Interviewer: One isoleucine seems to anchor this whole site, exposed on a strand of the target, arginine repressor from Myxococcota. Which sequences are we starting from?

Target, arginine repressor: MSSTKERRNILRQLLLSGVAGSTQDQLVEALSARGIQTTQSTVSRDLKRLGAQRQARENGTTVYRLEPTTRSDFPAEMVLSVEHNETMIVIRTHVGRAPAVGAELDDMGHPDVLGTIAGDDAVLVIPRSTSRVGALASELLELSKLS
Starting binder, a 94-residue minibinder: SSEERAVKFAKSAVSALAELIGDELVIEFAKKINEEDLTFDEMADLALEVAKKLDPEVRKYLISLFEFIDKIYFGGGSSSAIKKLKEYTAELNQ

The two are predicted to dock like this:
């Protein structure tokens, strides 16, 4: 991974972890703490490329936030619940909507998904490795807006 | 009815699992449950007998599939067939 890509990936993770948001100076300092020397101007360009949202505070400072990535084509409104065991994930949907949800998961090409099985109102997600079932389920909850 | 939906989903799900994994025993099980007029509990009993012959990773998928279908359509935990599947899994994980 090039140093530019590495820097942007770390910056993305810092922004996703920041509940209150961060200033550009705070982000430069956080990158330095992780061994990445950079400048405010470089961070400013990275923030624009990542689509980070600016928020002005009453004291005149500007903080930056990044909303968790939500694929606009994922049909979150069709999903009622996401549950898992040690092996598989089940997504419950409104009746008749499971095929659409399954198709969107397949089209997403997620590296941890081996395949999906859609009925009328449920989608089973078969993970490529059972060691990542919990992490995958958490990601699907976020995509479905079901914290 | 919940029974009809569970049976329909089980037939489709086992067939899809067979295609994804390519295991001959799962393929034969899929054919059997699609050809025969079985209840969900009868399918789960057969799934246990098939699971005993499967590689560890493959049998986890088959057992989990039936446990989830039971949860989805019957609330879980009441079928003697599903209880036997859960007990078998517990023995293997020790």
């Amino acid at each position: 991974m090039s140093s530019t890509k590495e820097r942007r990936n770390i910056l993305r993770q810092l922004l996703l972890s920041g509940v209150a948001g961060s200033t550009q100076d705070q982000l430069v300092e956080a990158l330095s703490a992780r061994g990445i020397q950079t400048t405010q101007s470089t961070v400013s360009r990275d923030l624009k490329r990542l689509g980070a949202q600016r928020q002005a505070r009453e004291n005149g400072t500007t903080v930056y936030r990044l909303e968790p990535t939500t694929r606009s084509d994922f049909p979150a409104e069709m999903v009622l619940s996401v549950e898992h065991n040690e092996t598989m994930i089940v997504i419950r949907t409104h009746v008749g909507r499971a095929p659409a949800v399954g198709a969107e998961l397949d089209d997403m090409g997620h590296p941890d998904v081996l395949g999906t099985i859609a009925g009328d109102d449920a989608v089973l997600v078969i993970p490529r490795s059972t060691s990542r079932v919990g992490a995958l389920a958490s990601e699907l909850l976020e995509l479905s807006k079901l914290s | 009815s919940s029974e009809e939906r569970a049976v329909k989903f089980a037939k489709s799900a086992v067939s899809a699992l067979a295609e994804l994994i390519g295991d001959e025993l799962v393929i034969e099980f899929a054919k059997k449950i699609n050809e025969e007029d079985l209840t969900f509990d009868e399918m789960a009993d057969l799934a246990l007998e098939v699971a005993k012959k499967l590689d560890p990773e493959v049998r986890k998928y088959l057992i989990s599939l039936f446990e989830f279908i039971d949860k989805i359509y019957f609330g879980g935990g009441s079928s003697s067939a599903i209880k036997k599947l859960k007990e078998y899994t517990a023995e293997l994980n020790q």

Designer: That isoleucine is I117 on the target. Three residues on the binder's first helix, F9, A13 and A16, rest against it, while L20 on the same helix reaches the target's G115. The binder's fourth helix covers a second patch: Y61, S64 and F68 sit around the target's T87 and M88, with F68 extending to V90 and L124. Charged pairs flank these areas, binder R5 with target D121 and binder K71 with target E83.

Interviewer: How solid is all this?

Designer: Structures and outcomes alike are computed by a predictive model, and no experiment has confirmed any of them. "The reference" means the best-ranked design so far, and each trial is compared with it.

Interviewer: Trial 1 is A16K. A16 is a small side chain on helix 1, touching the target's I117. How does the A16K variant stack up against the reference on binding?

Designer: Ahead of it, by a plain margin in the predictions, so K16 joins the reference. The listed contact is still just I117, so the contacts alone don't explain the gain. One inference is that lysine's long carbon chain covers the isoleucine better than alanine can, while its charge stays near water.

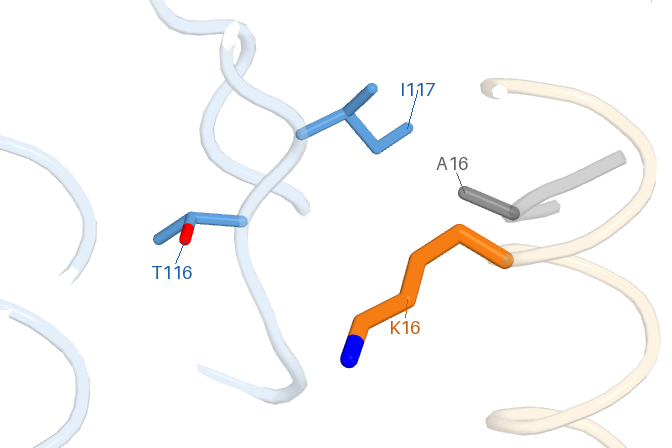
Close-up of A16K, with the old side chain in gray, the new one in orange and the target's T116 and I117 in blue. Dashes in these pictures mark polar contacts in a single prediction; the discussion ignores those that don't recur across predictions.

Interviewer: Trial 2 pairs L20Y on helix 1 with S64W on helix 4. L20 packs against the target's L114 and G115. S64 hydrogen-bonds to N85 and T87 and also touches M88. True or false: relative to the reference, the pair would favor binding to the target.

Designer: False; it is predicted to disfavor binding, and by a lot. The reference stays put. Y20 keeps G115 and gains I126 but gives up L114. W64 still covers T87 and M88 and adds T130, yet both of serine's hydrogen bonds are gone. Binder Y61 also loses P127. Probably two bulky rings crowd places that held smaller side chains, though the trial can't say which one hurts more.

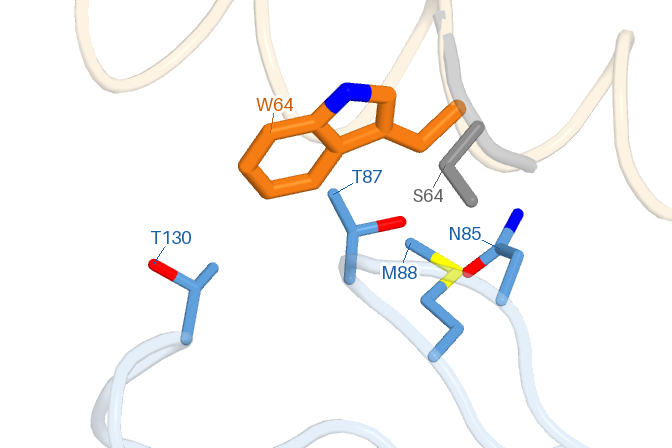
Close-up of S64W, with the target's N85, T87, M88 and T130.

Interviewer: Trial 3 has two mutations on helix 1, R5Q and L20Q. In the reference, R5 only grazes the target's D120, and L20 sits on L114 and G115. Would you be able to tell me whether they damage the interface?

Designer: Yes, binding likely suffers, by a clear but not drastic amount, and the reference is unchanged. Q5 makes no lasting contact with the target, and Q20 keeps L114 but drops G115. Y61 loses P127 and T130 as well. The likely reason is that glutamine carries no charge to attract an aspartate and is more polar than leucine against a greasy surface. The two effects can't be separated here.

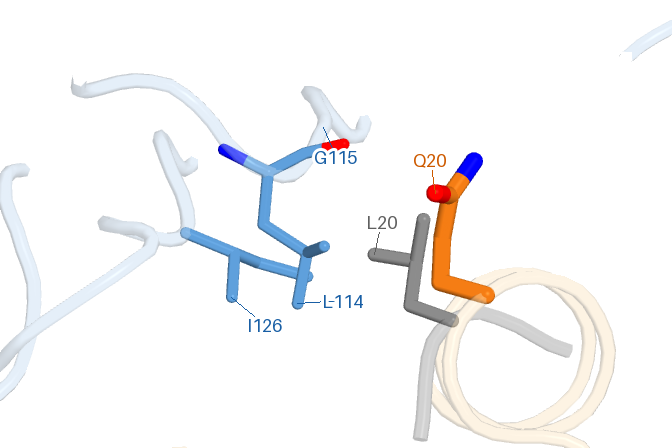
Close-up of L20Q, with the target's L114, G115 and I126.

Interviewer: Trial 4 stays on helix 1 with K16Y and I21V. K16 lies on the target's I117, while I21 has no lasting contact with the target. What is the expected binding outcome?

Designer: Probably diminished binding, again by a plain margin, so K16 and I21 stay. Y16 actually touches more of the target: G115, I117 and I126. V21 still touches nothing. Elsewhere F9 gains A122, but L20 loses G115, and Y61 loses P127 and T130. My inference is that the bulky ring at 16 displaces its neighbors, so its own new contacts don't pay for theirs.

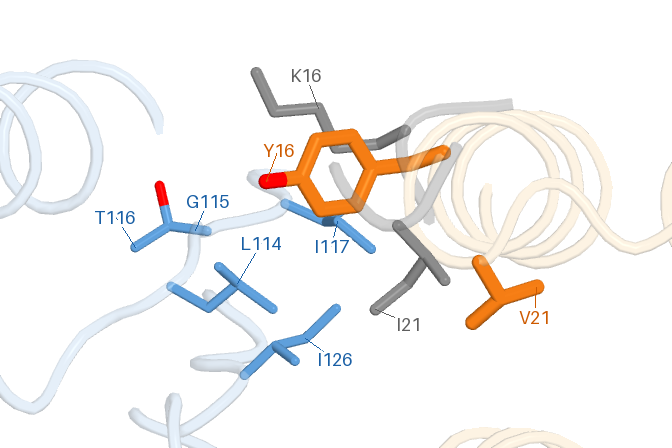
Close-up of K16Y and I21V, with the target's L114, G115, T116, I117 and I126.

Interviewer: Trial 5 is K60R, on helix 4. K60 brushes the target's T87 and T130. With this variant, does the binder become less sticky toward the target?

Designer: No, about equally sticky by prediction, so the reference keeps K60. R60 brushes the same two threonines. Both side chains are long and positively charged, which probably explains why the swap hardly registers.

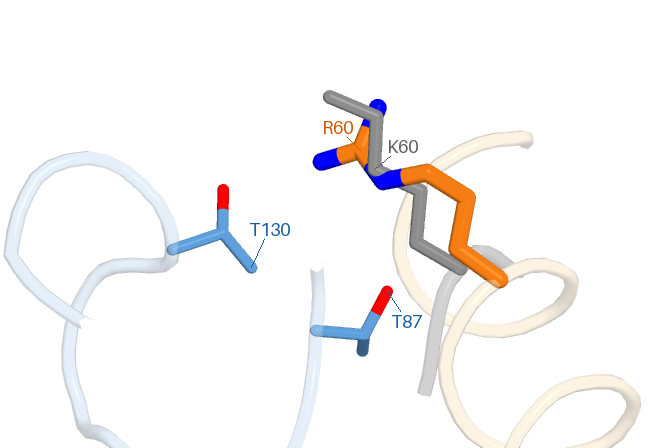
Close-up of K60R, with the target's T87 and T130.

Interviewer: Trial 6 combines L65I on helix 4 with S78K in the loop that follows it. L65 packs against the target's M88, and S78 doesn't touch the target. Is the variant worse at binding than the reference?

Designer: No, it's predicted to be far better, and both mutations carry forward. The contacts say little about why: I65 still meets M88, and K78 still touches nothing. F9 does gain A122, and I72 gains R92, but those are modest changes beside such a large predicted gain. Nor can the credit be divided between the two mutations.

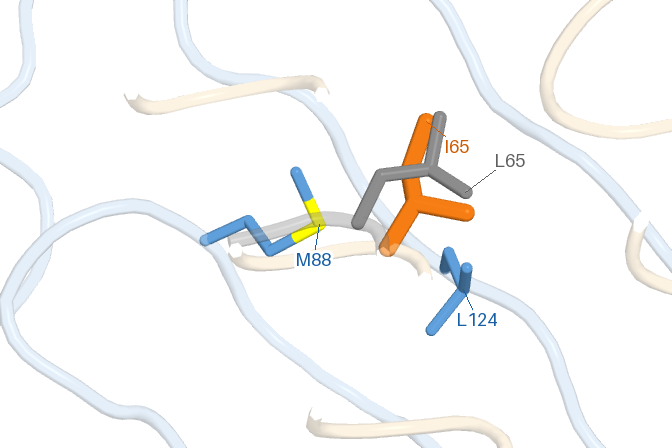
Close-up of L65I, with the target's M88 and L124.

Interviewer: Trial 7 changes two charged residues on helix 4, K60V and E67I. K60 brushes the target's T87 and T130, and E67 brushes N85. How does this variant stack up against the reference?

Designer: Far behind it, according to the predictions, so neither is kept. V60 packs more firmly on T87 but no longer reaches T130, and I67 loses its light touch on N85. Perhaps this rim of the interface, close to water and polar target residues, suits charged side chains better than greasy ones. The trial doesn't show which mutation matters more.

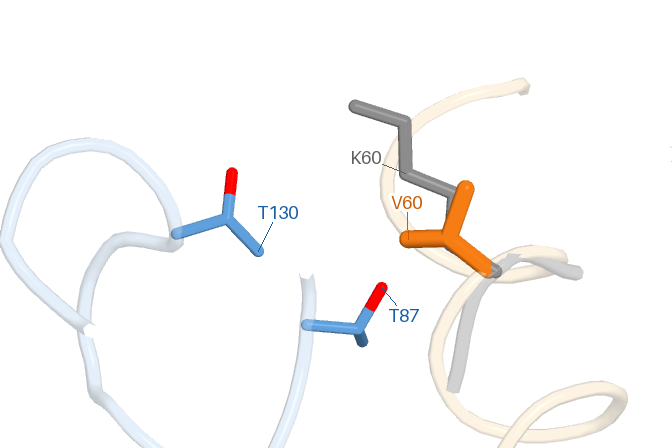
Close-up of K60V, with the target's T87 and T130.

Interviewer: Trial 8 is F9L with L20H, both on helix 1. F9 spans the target's I117, A118, G119, A122 and L124. L20 covers L114 and G115. True or false: relative to the reference, the pair would favor binding.

Designer: False; it is expected to disfavor binding strongly, and the reference holds. L9 keeps only L124 out of five contacts, and H20 keeps L114 but loses G115. F68 on helix 4 loses L124 too. Leucine is smaller than phenylalanine, which probably leaves much of that surface uncovered, and histidine is more polar than the leucine it replaces. Again, the two changes are tested only together.

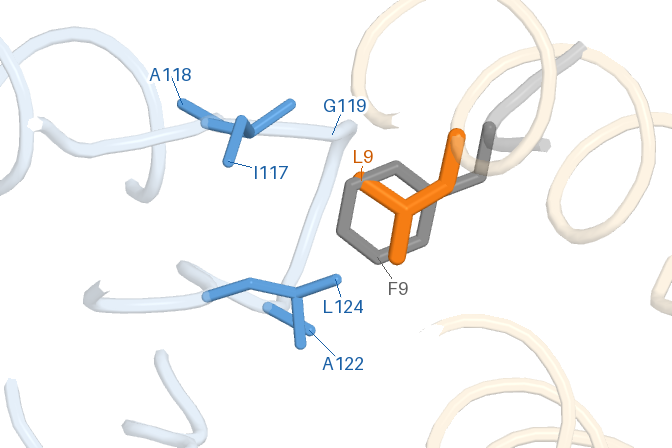
Close-up of F9L, with the target's I117, A118, G119, A122 and L124.

Interviewer: Trial 9 puts two positive charges on helix 1, S12K and E19R. S12 grazes the target's I117, and E19 has no lasting contact. Would you be able to tell me whether this damages the interface?

Designer: No, it likely benefits binding, by a plain margin, and both mutations enter the reference. K12 packs on I117 and hydrogen-bonds to the backbone of A118. R19 forms a salt bridge with the target's E6, rests on I10 and I36, and its own backbone hydrogen-bonds to R34. K16 and L20 both pick up I10, and K16 also bonds to the backbone of T116. I72 loses R92. A likely reason is charge: arginine can pair with E6, where the old glutamate would repel it. How much K12 contributes is not isolated.

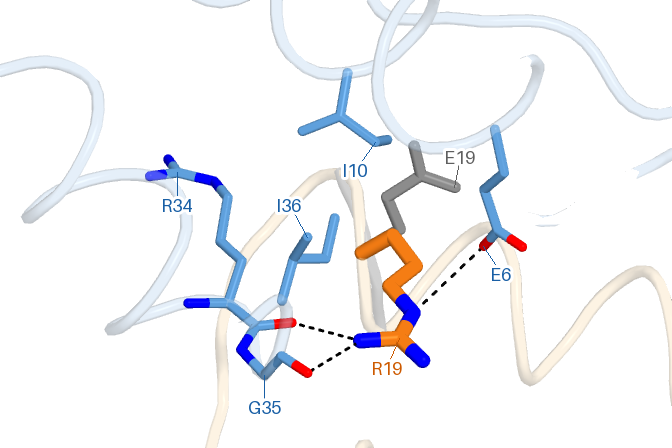
Close-up of E19R, with the old binder laid onto the new pose and the target's E6, I10, R34, G35 and I36.

Interviewer: Trial 10 is R19P on helix 1 with E57R on helix 4. R19 holds the contacts you just described, and E57 only grazes the target's T130. What is the expected outcome?

Designer: Probably much diminished binding, so R19 and E57 remain. P19 and R57 have no lasting contact with the target. F9 loses A118, K12 loses I117 and K16 loses I10. A few contacts appear, such as Y73 bonding to D121, without making up the predicted loss. Proline lacks arginine's charge and fits poorly inside a helix, which probably accounts for part of this, though E57R changes at the same time.

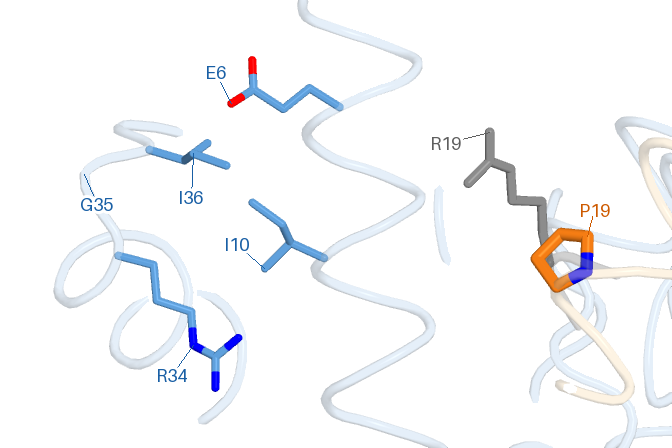
Close-up of R19P, with the target's E6, I10, R34, G35 and I36.

Interviewer: Trial 11 is a single mutation, L20F on helix 1. L20 now packs on the target's I10, L114 and G115, and its backbone hydrogen-bonds to R34. With F20, does the binder become less sticky?

Designer: Yes, less sticky by prediction, and plainly so; L20 stays. F20 keeps L114 and G115 and adds I117 and I126, but loses I10 and the backbone bond to R34. Nearby, K12 loses I117, K16 loses I10 and R19 no longer packs on E6. Since phenylalanine is greasy too, size is the likelier problem: the larger ring seems to disturb the neighbors.

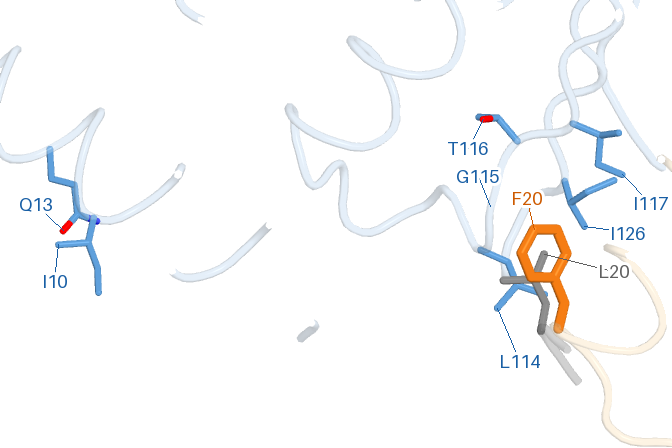
Close-up of L20F, with the target's I10, Q13, L114, G115, T116, I117 and I126.

Interviewer: Trial 12 is K16H on helix 1 with F68I on helix 4. K16 touches the target's I10 and I117 and bonds to the backbone of T116. F68 covers H84, N85, M88, V90 and L124. Is this variant worse at binding than the reference?

Designer: Yes, far worse by prediction, and the reference is unchanged. H16 keeps I117 and the bond to T116 but can't hold I10. I68 keeps M88, V90 and L124 but loses H84 and N85. F9, K12 and Y61 each lose a contact as well. Both replacements are shorter than the originals, which may be why they cover less, but the blame can't be split.

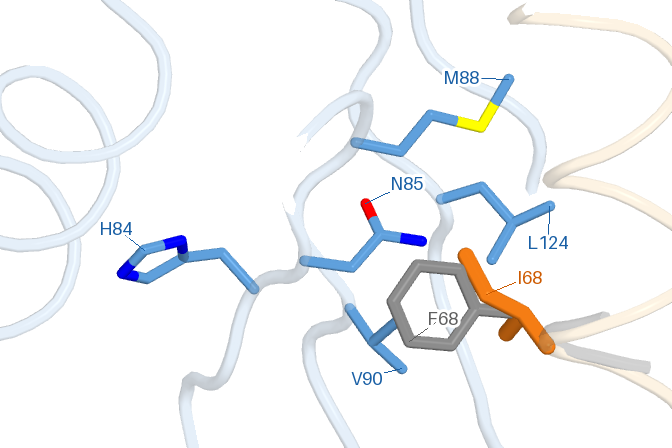
Close-up of F68I, with the target's H84, N85, M88, V90 and L124.

Interviewer: Trial 13 removes two lysines from helix 1, K12S and K16A. K12 packs on the target's I117 and bonds to the backbone of A118, and K16 does what you just described. How does it stack up against the reference?

Designer: Far behind it, in the model's estimate, so both lysines stay. S12 merely grazes I117, and A16 keeps I117 but loses I10 and the bond to T116. R19 loses I36 and L20 loses I10, while I72 regains R92. Short side chains probably can't reach what the lysines reach.

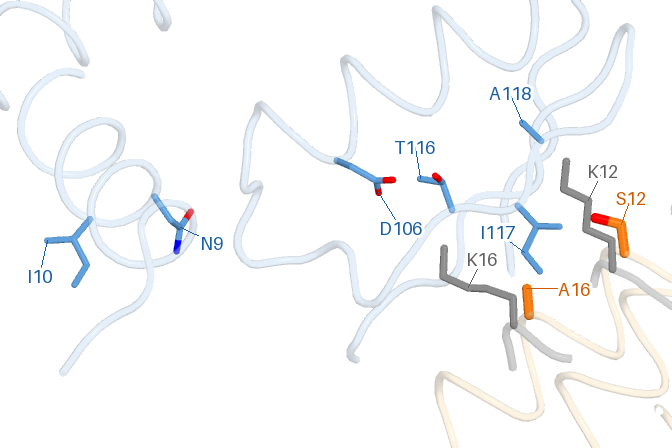
Close-up of K16A and K12S, with the target's N9, I10, D106, T116, I117 and A118.

Interviewer: Trial 14 is E87K on helix 5, where E87 has no lasting contact with the target. True or false: relative to the reference, it would favor binding.

Designer: False; binding is predicted to be about unaffected, and E87 is retained. K87 touches nothing either, although K12 loses its packing on I117. Being away from the interface is the likely reason this charge reversal matters so little.

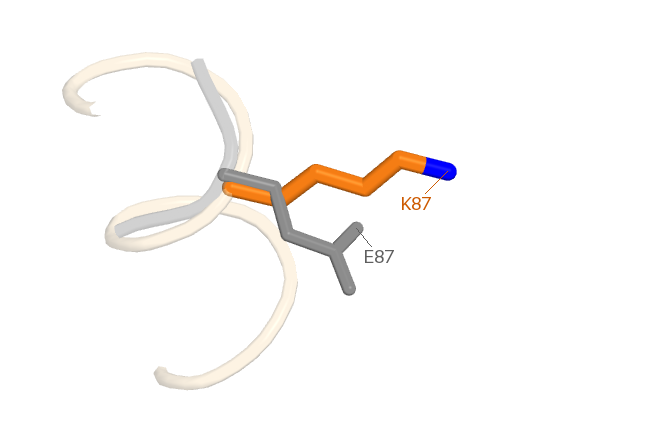
Close-up of E87K, with no target residue close enough to be drawn.

Interviewer: Trial 15 is Y73F, near the end of helix 4. Y73 just grazes the target's D121. Would you be able to tell me whether it damages the interface?

Designer: No, binding likely holds at about the same level, and the reference keeps Y73. F73 loses that slight touch. Other contacts shift both ways: R5 loses its salt bridge with D121, while Y61 gains a bond to the backbone of R128. Removing one hydroxyl from a residue at the margin probably costs little.

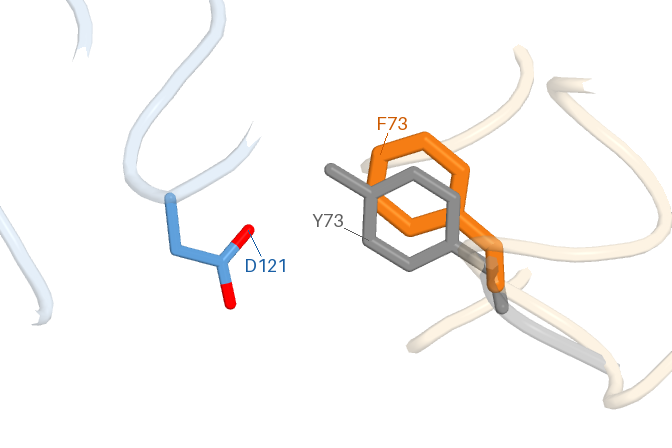
Close-up of Y73F, with the target's D121.

Interviewer: Which design ends up on top?

Designer: The one from trial 9, carrying A16K, L65I, S78K, S12K and E19R. It is predicted to be far better than the starting design.

Final binder: SSEERAVKFAKKAVSKLARLIGDELVIEFAKKINEEDLTFDEMADLALEVAKKLDPEVRKYLISIFEFIDKIYFGGGKSSAIKKLKEYTAELNQ

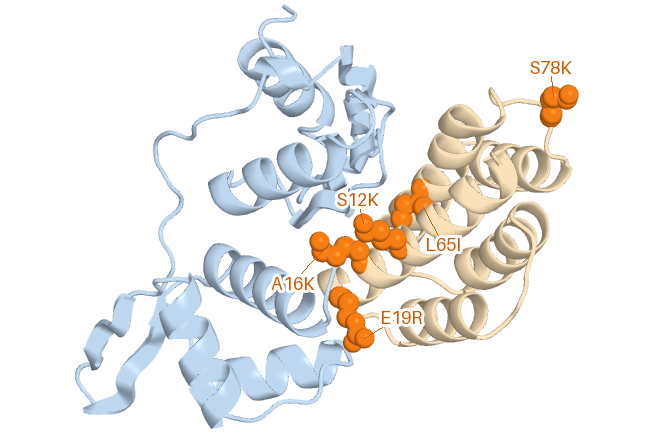
The whole final complex, with the target in pale blue, the binder in pale orange and the side chains that differ from the start as orange spheres.

Interviewer: So what does this target want from a binder?

Designer: The predictions favor a greasy core with positive charge around it. On helix 1, F9 covers the target's I117 to L124 stretch, and position 20 wants leucine: phenylalanine alone is predicted to be worse, and tyrosine, glutamine and histidine all appear in losing pairs. Position 16 favors lysine over alanine, and the pairs containing tyrosine, histidine or a return to alanine there all fall behind. Lysine at 12 and arginine at 19, facing E6, look favorable together, though neither is tested alone.

On helix 4, the predictions favor keeping S64 small and polar and F68 large and aromatic, but both lessons come from paired mutations. Position 60 accepts either lysine or arginine, while valine there appears only in a losing pair. L65I with S78K is worth keeping as a unit, for reasons the contacts don't reveal.

What to avoid is bulky rings at 16, 20 or 64, proline at 19, and short side chains in place of the lysines at 12 and 16. Nor is a new contact proof of progress: Y16 and F20 both gain some, and both variants are still predicted to bind less well.